# Side-chain replacements in an antibody Fv against a galectin

The target was a galectin from Tetrapoda, possibly a single domain of the protein.

Target sequence: MSKFEVRDLDIHKGQTMKIKGQIAGHAQGFSINLGKSSSDLGLHFNPRLNDSVIVCNSKKGDSWGSEERHNHMSFHKGSDIKFSVQLHGDKFEVKLPDGHEISFPNRHGYDKITYMSVEGDFKVTSFKYD

Starting Fv, numbered sequentially along each chain: VH: QVQLQESGPGLVKPSETLSLTCTVSGFPVSGADWHWVRQAPGKGLEWLGVILERGAKIYNTPFTSRLTISVDTSKNQFSLKLSSVTAADTAVYYCARDEEDALAHWGQGTLVTVSS VL: EIVLTQSPDFQSVTPKEKVTITCRASQSVGSELHWYQQKPDQSPKLLIKHAKERDSGIPSRFSGSGSGTDFTLTINSLEAEDAATYYCQQGMLFELTFGQGTKLEIK

Here is the predicted structure of the unmutated complex.
Amino acid sequence: MSKFEVRDLDIHKGQTMKIKGQIAGHAQGFSINLGKSSSDLGLHFNPRLNDSVIVCNSKKGDSWGSEERHNHMSFHKGSDIKFSVQLHGDKFEVKLPDGHEISFPNRHGYDKITYMSVEGDFKVTSFKYD
Amino acid sequence: QVQLQESGPGLVKPSETLSLTCTVSGFPVSGADWHWVRQAPGKGLEWLGVILERGAKIYNTPFTSRLTISVDTSKNQFSLKLSSVTAADTAVYYCARDEEDALAHWGQGTLVTVSS
Amino acid sequence: EIVLTQSPDFQSVTPKEKVTITCRASQSVGSELHWYQQKPDQSPKLLIKHAKERDSGIPSRFSGSGSGTDFTLTINSLEAEDAATYYCQQGMLFELTFGQGTKLEIK
Repeated sequence: MSKFEVRDLDIHKGQTMKIKGQIAGHAQGFSINLGKSSSDLGLHFNPRLNDSVIVCNSKKGDSWGSEERHNHMSFHKGSDIKFSVQLHGDKFEVKLPDGHEISFPNRHGYDKITYMSVEGDFKVTSFKYD
Repeated sequence: QVQLQESGPGLVKPSETLSLTCTVSGFPVSGADWHWVRQAPGKGLEWLGVILERGAKIYNTPFTSRLTISVDTSKNQFSLKLSSVTAADTAVYYCARDEEDALAHWGQGTLVTVSS
Repeated sequence: EIVLTQSPDFQSVTPKEKVTITCRASQSVGSELHWYQQKPDQSPKLLIKHAKERDSGIPSRFSGSGSGTDFTLTINSLEAEDAATYYCQQGMLFELTFGQGTKLEIK
């Protein structure tokens, strides 16, 4: 599984991160991970393409929290996509490629994101935040 | 005109830290994305990592535990540290500027030899 | 990781001939494929960016083509100064990879 990893990000509460990339034609799923480190994630955002479900979770000290599942899917194998994530005080808000929004609670109370990784068959082609 | 110049020790002992500096002329180091690339003798080009304009860093996977890239805006420089070196880290090291998603400006390169 | 495989590894060529070098990516890179020339003891020099665009000052005998996974660098009417090693690079700036290189020598 491929892993793309960004360190020393400086994304603050209220800012929006915009991500563009390519989903491989054979992709089963991918994840976008946001937090403080690979062991401490405020949001694990995991579109599972073969199951047509988006699974969200958090991680602290390498321990996973409780999953939340969403059945709305606008990520497709072999497509170029863009989507965004915004950190609020109480939640993460993900705007899917078709404009549908998914929320996930900010369980760890993060006010800043310093780490991102991308795992699975998704190649990041651009990311920006403001 | 943008110019890049690598500097640092040409000889590093095994297990020590390789430390290089790229001095940038003609453009502010805070205004672009900057890369390190190396080339072992007789071999191809190997990308090491990038420091982005806003300070985020992305390292090539084999190097994530050993590599640090940093910027010093007061000296208009960016730097490479590679810890725990072995003979396999012997290479010519290049710094390069990202321009429109390509590496359009390169330093002259500096050979670093890892030897007892 | 996107693997770039160049062909051939080595080619001995006569001046004024047309030379074709290929680069295949293990997954699509769209048009984000760049070509570099490296002469002995010199830094790489950008030739072609975004698959098809010559960089400033590059002679018109160099051209690039392709998209997705299959790319070609063409040198029309090779000159002696073109003896060098050529590298392709996929242009997704956050996970850069290079092809293994293609060495051209002049007969």

All structures and effects on binding described here were predicted by computation, and none was measured.

## The CDR-L3 and CDR-H2 loops

Carrying light M92->D, the binder was predicted to interact with the target far more weakly than the starting design, which served as the first baseline. Light M92, in CDR-L3, had rested against target T125, whereas the mutant could not be placed reliably on the target. A short, charged carboxylate was probably a poor substitute for a flexible, nonpolar side chain at this contact. Methionine was retained.

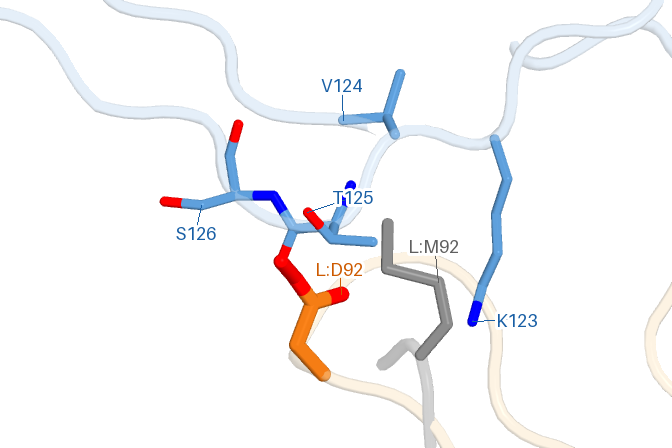
Light M92->D is shown near target K123, V124, T125 and S126, with the old side chain in gray, the new one in orange and target residues in blue. Here and below, any dashes link polar atoms that lie close in one sampled model; the discussion ignores those that don't recur across predictions.

With heavy R54->K + light E32->S in place, the binder appeared in the predictions to outbind the baseline. In CDR-H2, lysine did what arginine had done, lying against target Y129 and hydrogen bonding to its backbone. Light position 32, in CDR-L1, made no consistent target contact as either glutamate or serine. The contacts therefore did not explain the gain, and neither replacement could be credited alone. Both entered the baseline.

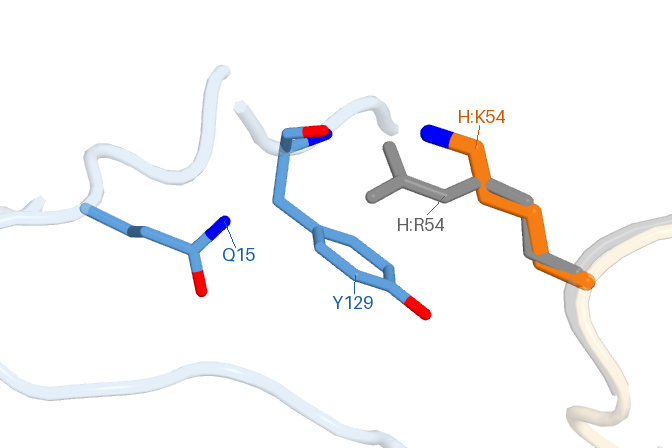
Heavy R54->K is shown with target Q15 and Y129.

Light L93->T seemed to enhance predicted affinity. The leucine in CDR-L3 had packed against target K123, while the smaller, more polar threonine only grazed target K123 and V124. Added packing was thus an unlikely cause, although a β-branched residue may have suited the conformation of the loop. The replacement was carried forward with the previous two.

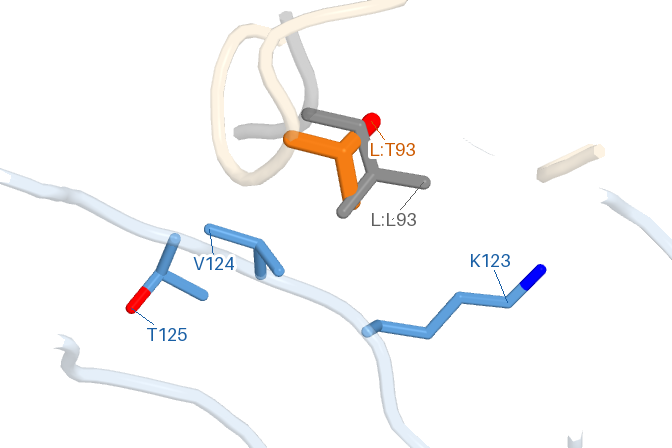
Light L93->T is shown beside target K123, V124 and T125.

## Light position 94 and the surrounding loops

In silico, the affinity of the light F94->W mutant declined sharply relative to the baseline. This CDR-L3 phenylalanine had nestled against target F4, V124, S126 and F127. Tryptophan kept the aromatic partners but lost target V124 and S126, suggesting that its larger ring could not settle into the same space. Phenylalanine stayed.

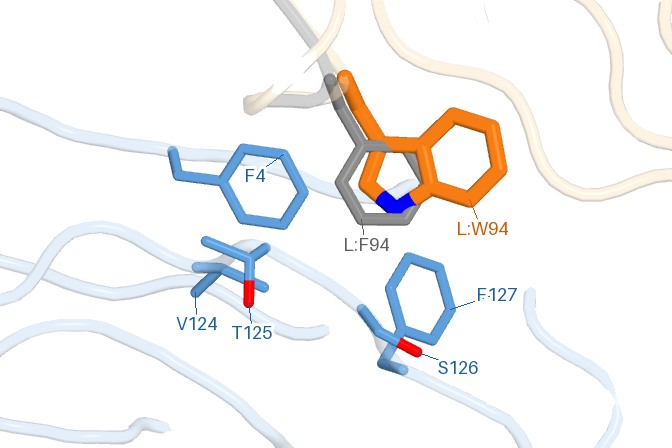
Light F94->W is shown with target F4 and V124 through F127.

Carrying light G30->Y + light F94->M, the binder formed a weaker modelled interaction than the baseline did. In CDR-L1, where glycine had made no lasting contact, tyrosine leaned on target Q22 and hydrogen bonded to target Q22 and D80. Methionine preserved the packing partners of phenylalanine and added a main-chain hydrogen bond to the backbone of target V124. The new bonds did not translate into a gain, though this mutant alone could not show which replacement was responsible. Neither was kept.

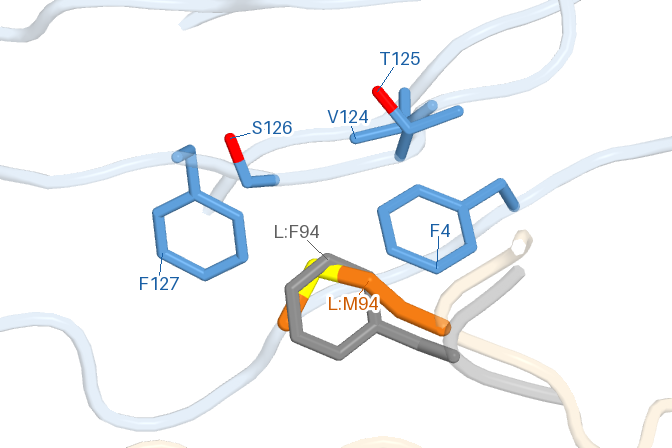
Light F94->M is shown against target F4 and V124 through F127.

With only light G30->Y in place, the binder was predicted to roughly match the baseline. Tyrosine made the same contacts with target Q22 and D80, and light Q27 came to rest on target K123. The cost of removing water from polar groups, or of losing glycine's backbone freedom, may have offset these additions. The tyrosine was not adopted, and its neutrality pointed to light F94->M as the liability in the preceding pair.

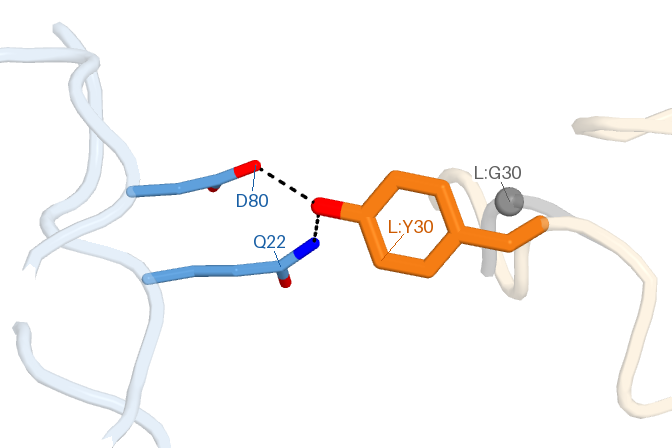
Light G30->Y is shown with target Q22 and D80.

Heavy D101->L + light F94->M seemed to diminish computed affinity. Heavy D101, in CDR-H3, had no regular partner on the target, and leucine merely brushed target T125. Methionine touched target F4, S126 and F127 but lacked phenylalanine's contact with target V124. The added hydrophobic side chain apparently found too little surface to offer compensation, and the baseline was unchanged.

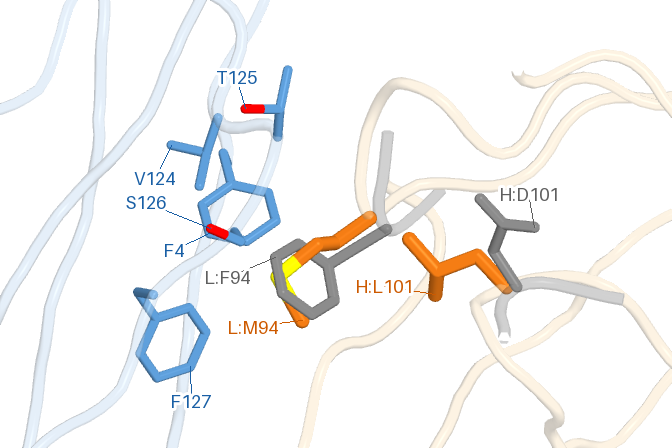
Heavy D101->L + light F94->M is shown with target F4 and V124 through F127.

For heavy A56->R + light F94->Y, affinity in silico fell far below the baseline. Heavy A56, in CDR-H2, had sat against target L9, and light F94 against the patch around target F4 and F127, but the mutant yielded no dependable binding arrangement. Either a long, charged arginine beside leucine or an extra hydroxyl on a closely fitted ring could have been disruptive. Their effects could not be separated, and both were discarded.

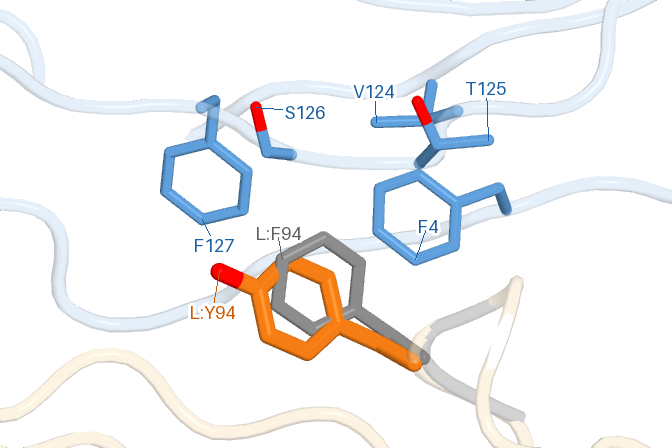
Light F94->Y is shown overlaid on the earlier design's pose, near target F4 and V124 through F127.

Carrying heavy W34->R, the binder formed a predicted interaction about as strong as that of the baseline. Neither residue at this CDR-H1 position engaged the target consistently, which may explain why exchanging an aromatic ring for a positive charge mattered so little. Tryptophan was retained.

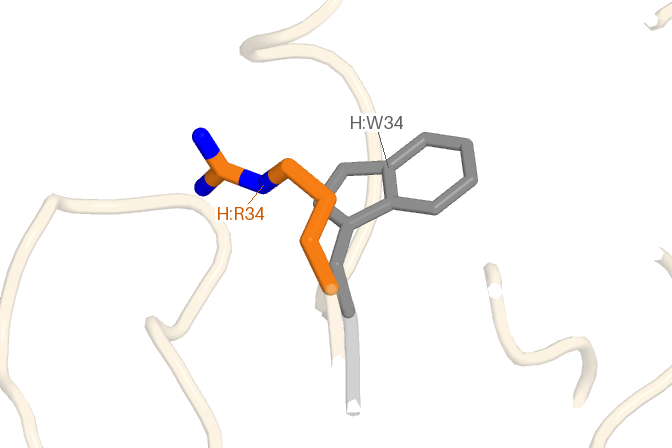
Heavy W34->R is shown with no target residue close enough to be drawn.

With heavy E99->K + light F94->M in place, the binder was expected to underperform the baseline. The charge reversal in CDR-H3 involved no persistent target contact before or after. Methionine packed against target F4, T125, S126 and F127, while a hydrogen bond between backbones replaced the packing on target V124. The recurring loss of the phenyl ring was the likelier cause, although a contribution from the lysine could not be excluded. The pair was dropped.

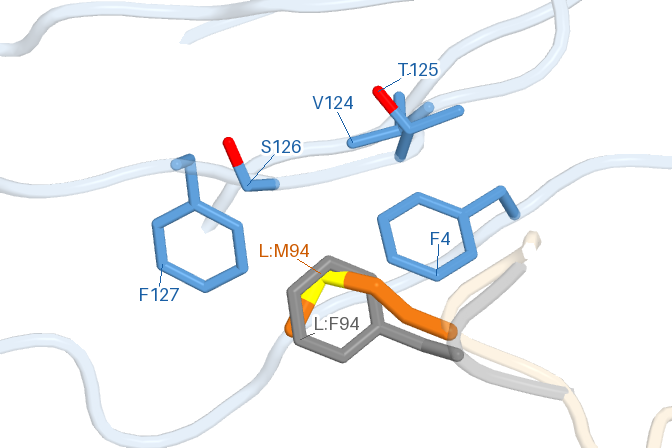
Light F94->M is shown beside target F4 and V124 through F127.

## Contacts along the target's terminal strands

Heavy K57->H seemed to diminish predicted affinity greatly. This CDR-H2 lysine had formed a salt bridge with target D8, and its backbone had hydrogen bonded to that of target R7. With histidine, no trustworthy model of the complex emerged. Being shorter and mostly uncharged at neutral pH, histidine probably could not sustain the salt bridge, which may also have steadied the backbone pairing. Lysine stayed.

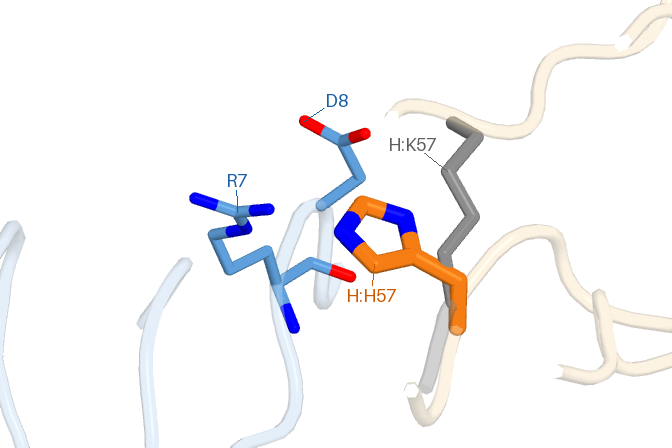
Heavy K57->H is shown with target R7 and D8.

In silico, the affinity of the light M92->F + light E95->L mutant declined relative to the baseline. Phenylalanine kept methionine's contact with target T125 and also reached target Q22. Leucine lay against target F4, whereas glutamate had only skimmed target K3, and light Q27 gained contact with target K123. This broader packing did not account for the decline, which could not be assigned to either CDR-L3 replacement. Both were set aside.

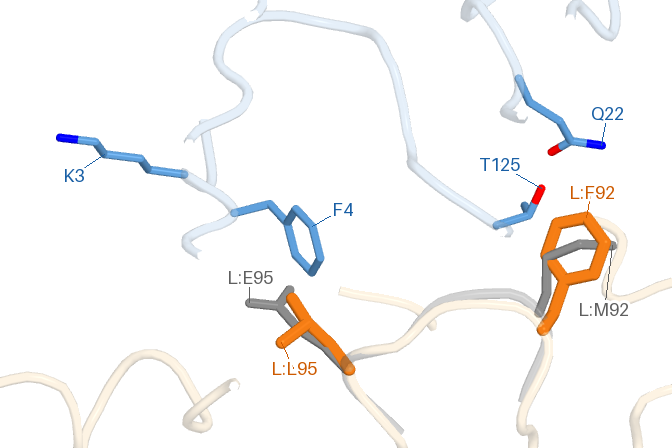
Light M92->F + light E95->L is shown with target K3, F4, Q22 and T125.

Carrying light F94->M alone, the binder formed a weaker computed interaction than the baseline did. Methionine retained target F4, V124, S126 and F127 as partners, adding target T125 and the backbone hydrogen bond to target V124. A flexible thioether could thus reach the same surface, but presumably lacked the rigidity and aromatic packing of a phenyl ring. This mutant isolated a penalty that could explain the earlier pairs containing it, and it was not kept.

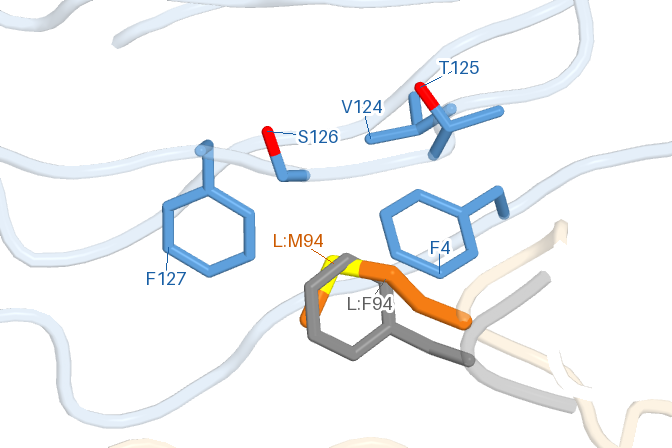
Light F94->M is shown among target F4, V124, T125, S126 and F127.

With light F94->D in place, the binder was predicted to underperform the baseline by a wide margin. Its position on the target became uncertain, so no new contacts could be assigned. Aspartate probably both removed the ring's packing and brought a poorly solvated charge toward target F4 and F127. The baseline stood.

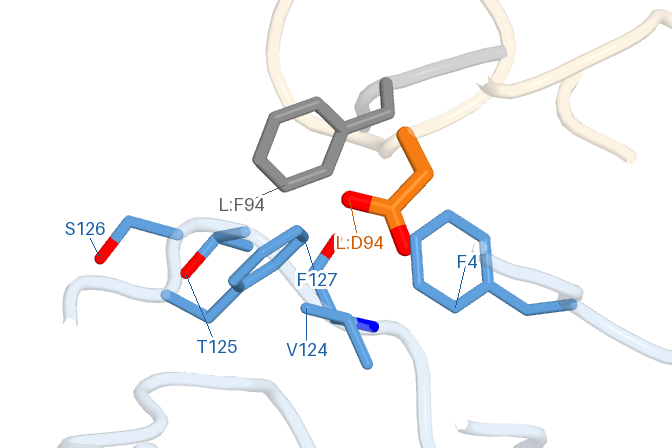
Light F94->D is shown overlaid on the earlier design's pose, near target F4 and V124 through F127.

Heavy K54->L seemed to reduce modelled affinity severely. Lysine had packed against target Y129 and hydrogen bonded to its backbone, but the leucine mutant had no well-defined binding mode. Since arginine had made the same contacts as lysine, the position appeared to favor a long, positively charged hydrogen-bond donor. Lysine was retained.

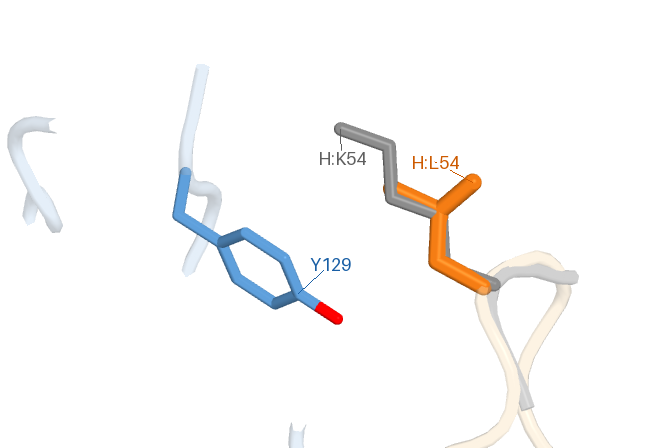
Heavy K54->L is shown overlaid on the earlier design's pose, beside target Y129.

## The interface as a whole

The best design carried heavy R54->K + light E32->S + light L93->T. Its interface was modelled with confidence, and its predicted binding was far better than that of the starting Fv.

Final sequence: VH: QVQLQESGPGLVKPSETLSLTCTVSGFPVSGADWHWVRQAPGKGLEWLGVILEKGAKIYNTPFTSRLTISVDTSKNQFSLKLSSVTAADTAVYYCARDEEDALAHWGQGTLVTVSS VL: EIVLTQSPDFQSVTPKEKVTITCRASQSVGSSLHWYQQKPDQSPKLLIKHAKERDSGIPSRFSGSGSGTDFTLTINSLEAEDAATYYCQQGMTFELTFGQGTKLEIK

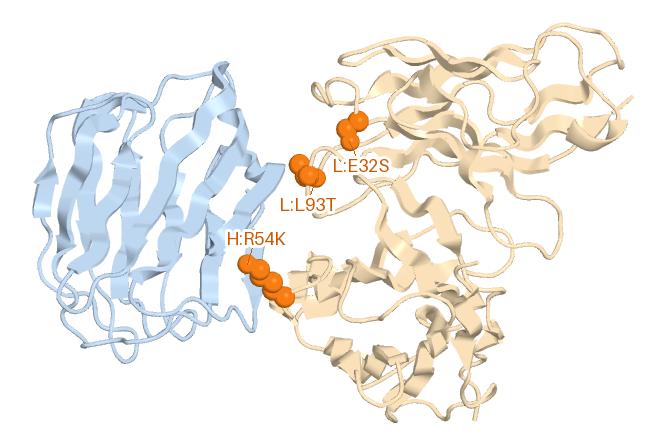
The final complex is shown with the target in pale blue, the binder in pale orange and the side chains that differ from the start as orange spheres.

The predictions favored an interface carried by CDR-H2 and CDR-L3. In the heavy chain, they favored lysine or arginine at position 54 for target Y129, and lysine at position 57 for target R7 and D8. Nonpolar support came from heavy L52 on target F127, heavy A56 on target L9, and heavy I58 on target F4 and V6, while heavy Y59 and the backbone of heavy framework residue T64 engaged target R7. None of these supporting residues was varied alone.

In the light chain, the predictions favored phenylalanine at position 94 against target F4 and F127, methionine at position 92 against target T125, and threonine over leucine between them. They disfavored aspartate at light 92 or 94, a bulkier ring or a flexible chain at light 94, and loss of the long basic side chain at heavy 54 or 57. Extra peripheral contacts brought no predicted gain in themselves, so the fit and chemistry of the central side chains appeared to matter most.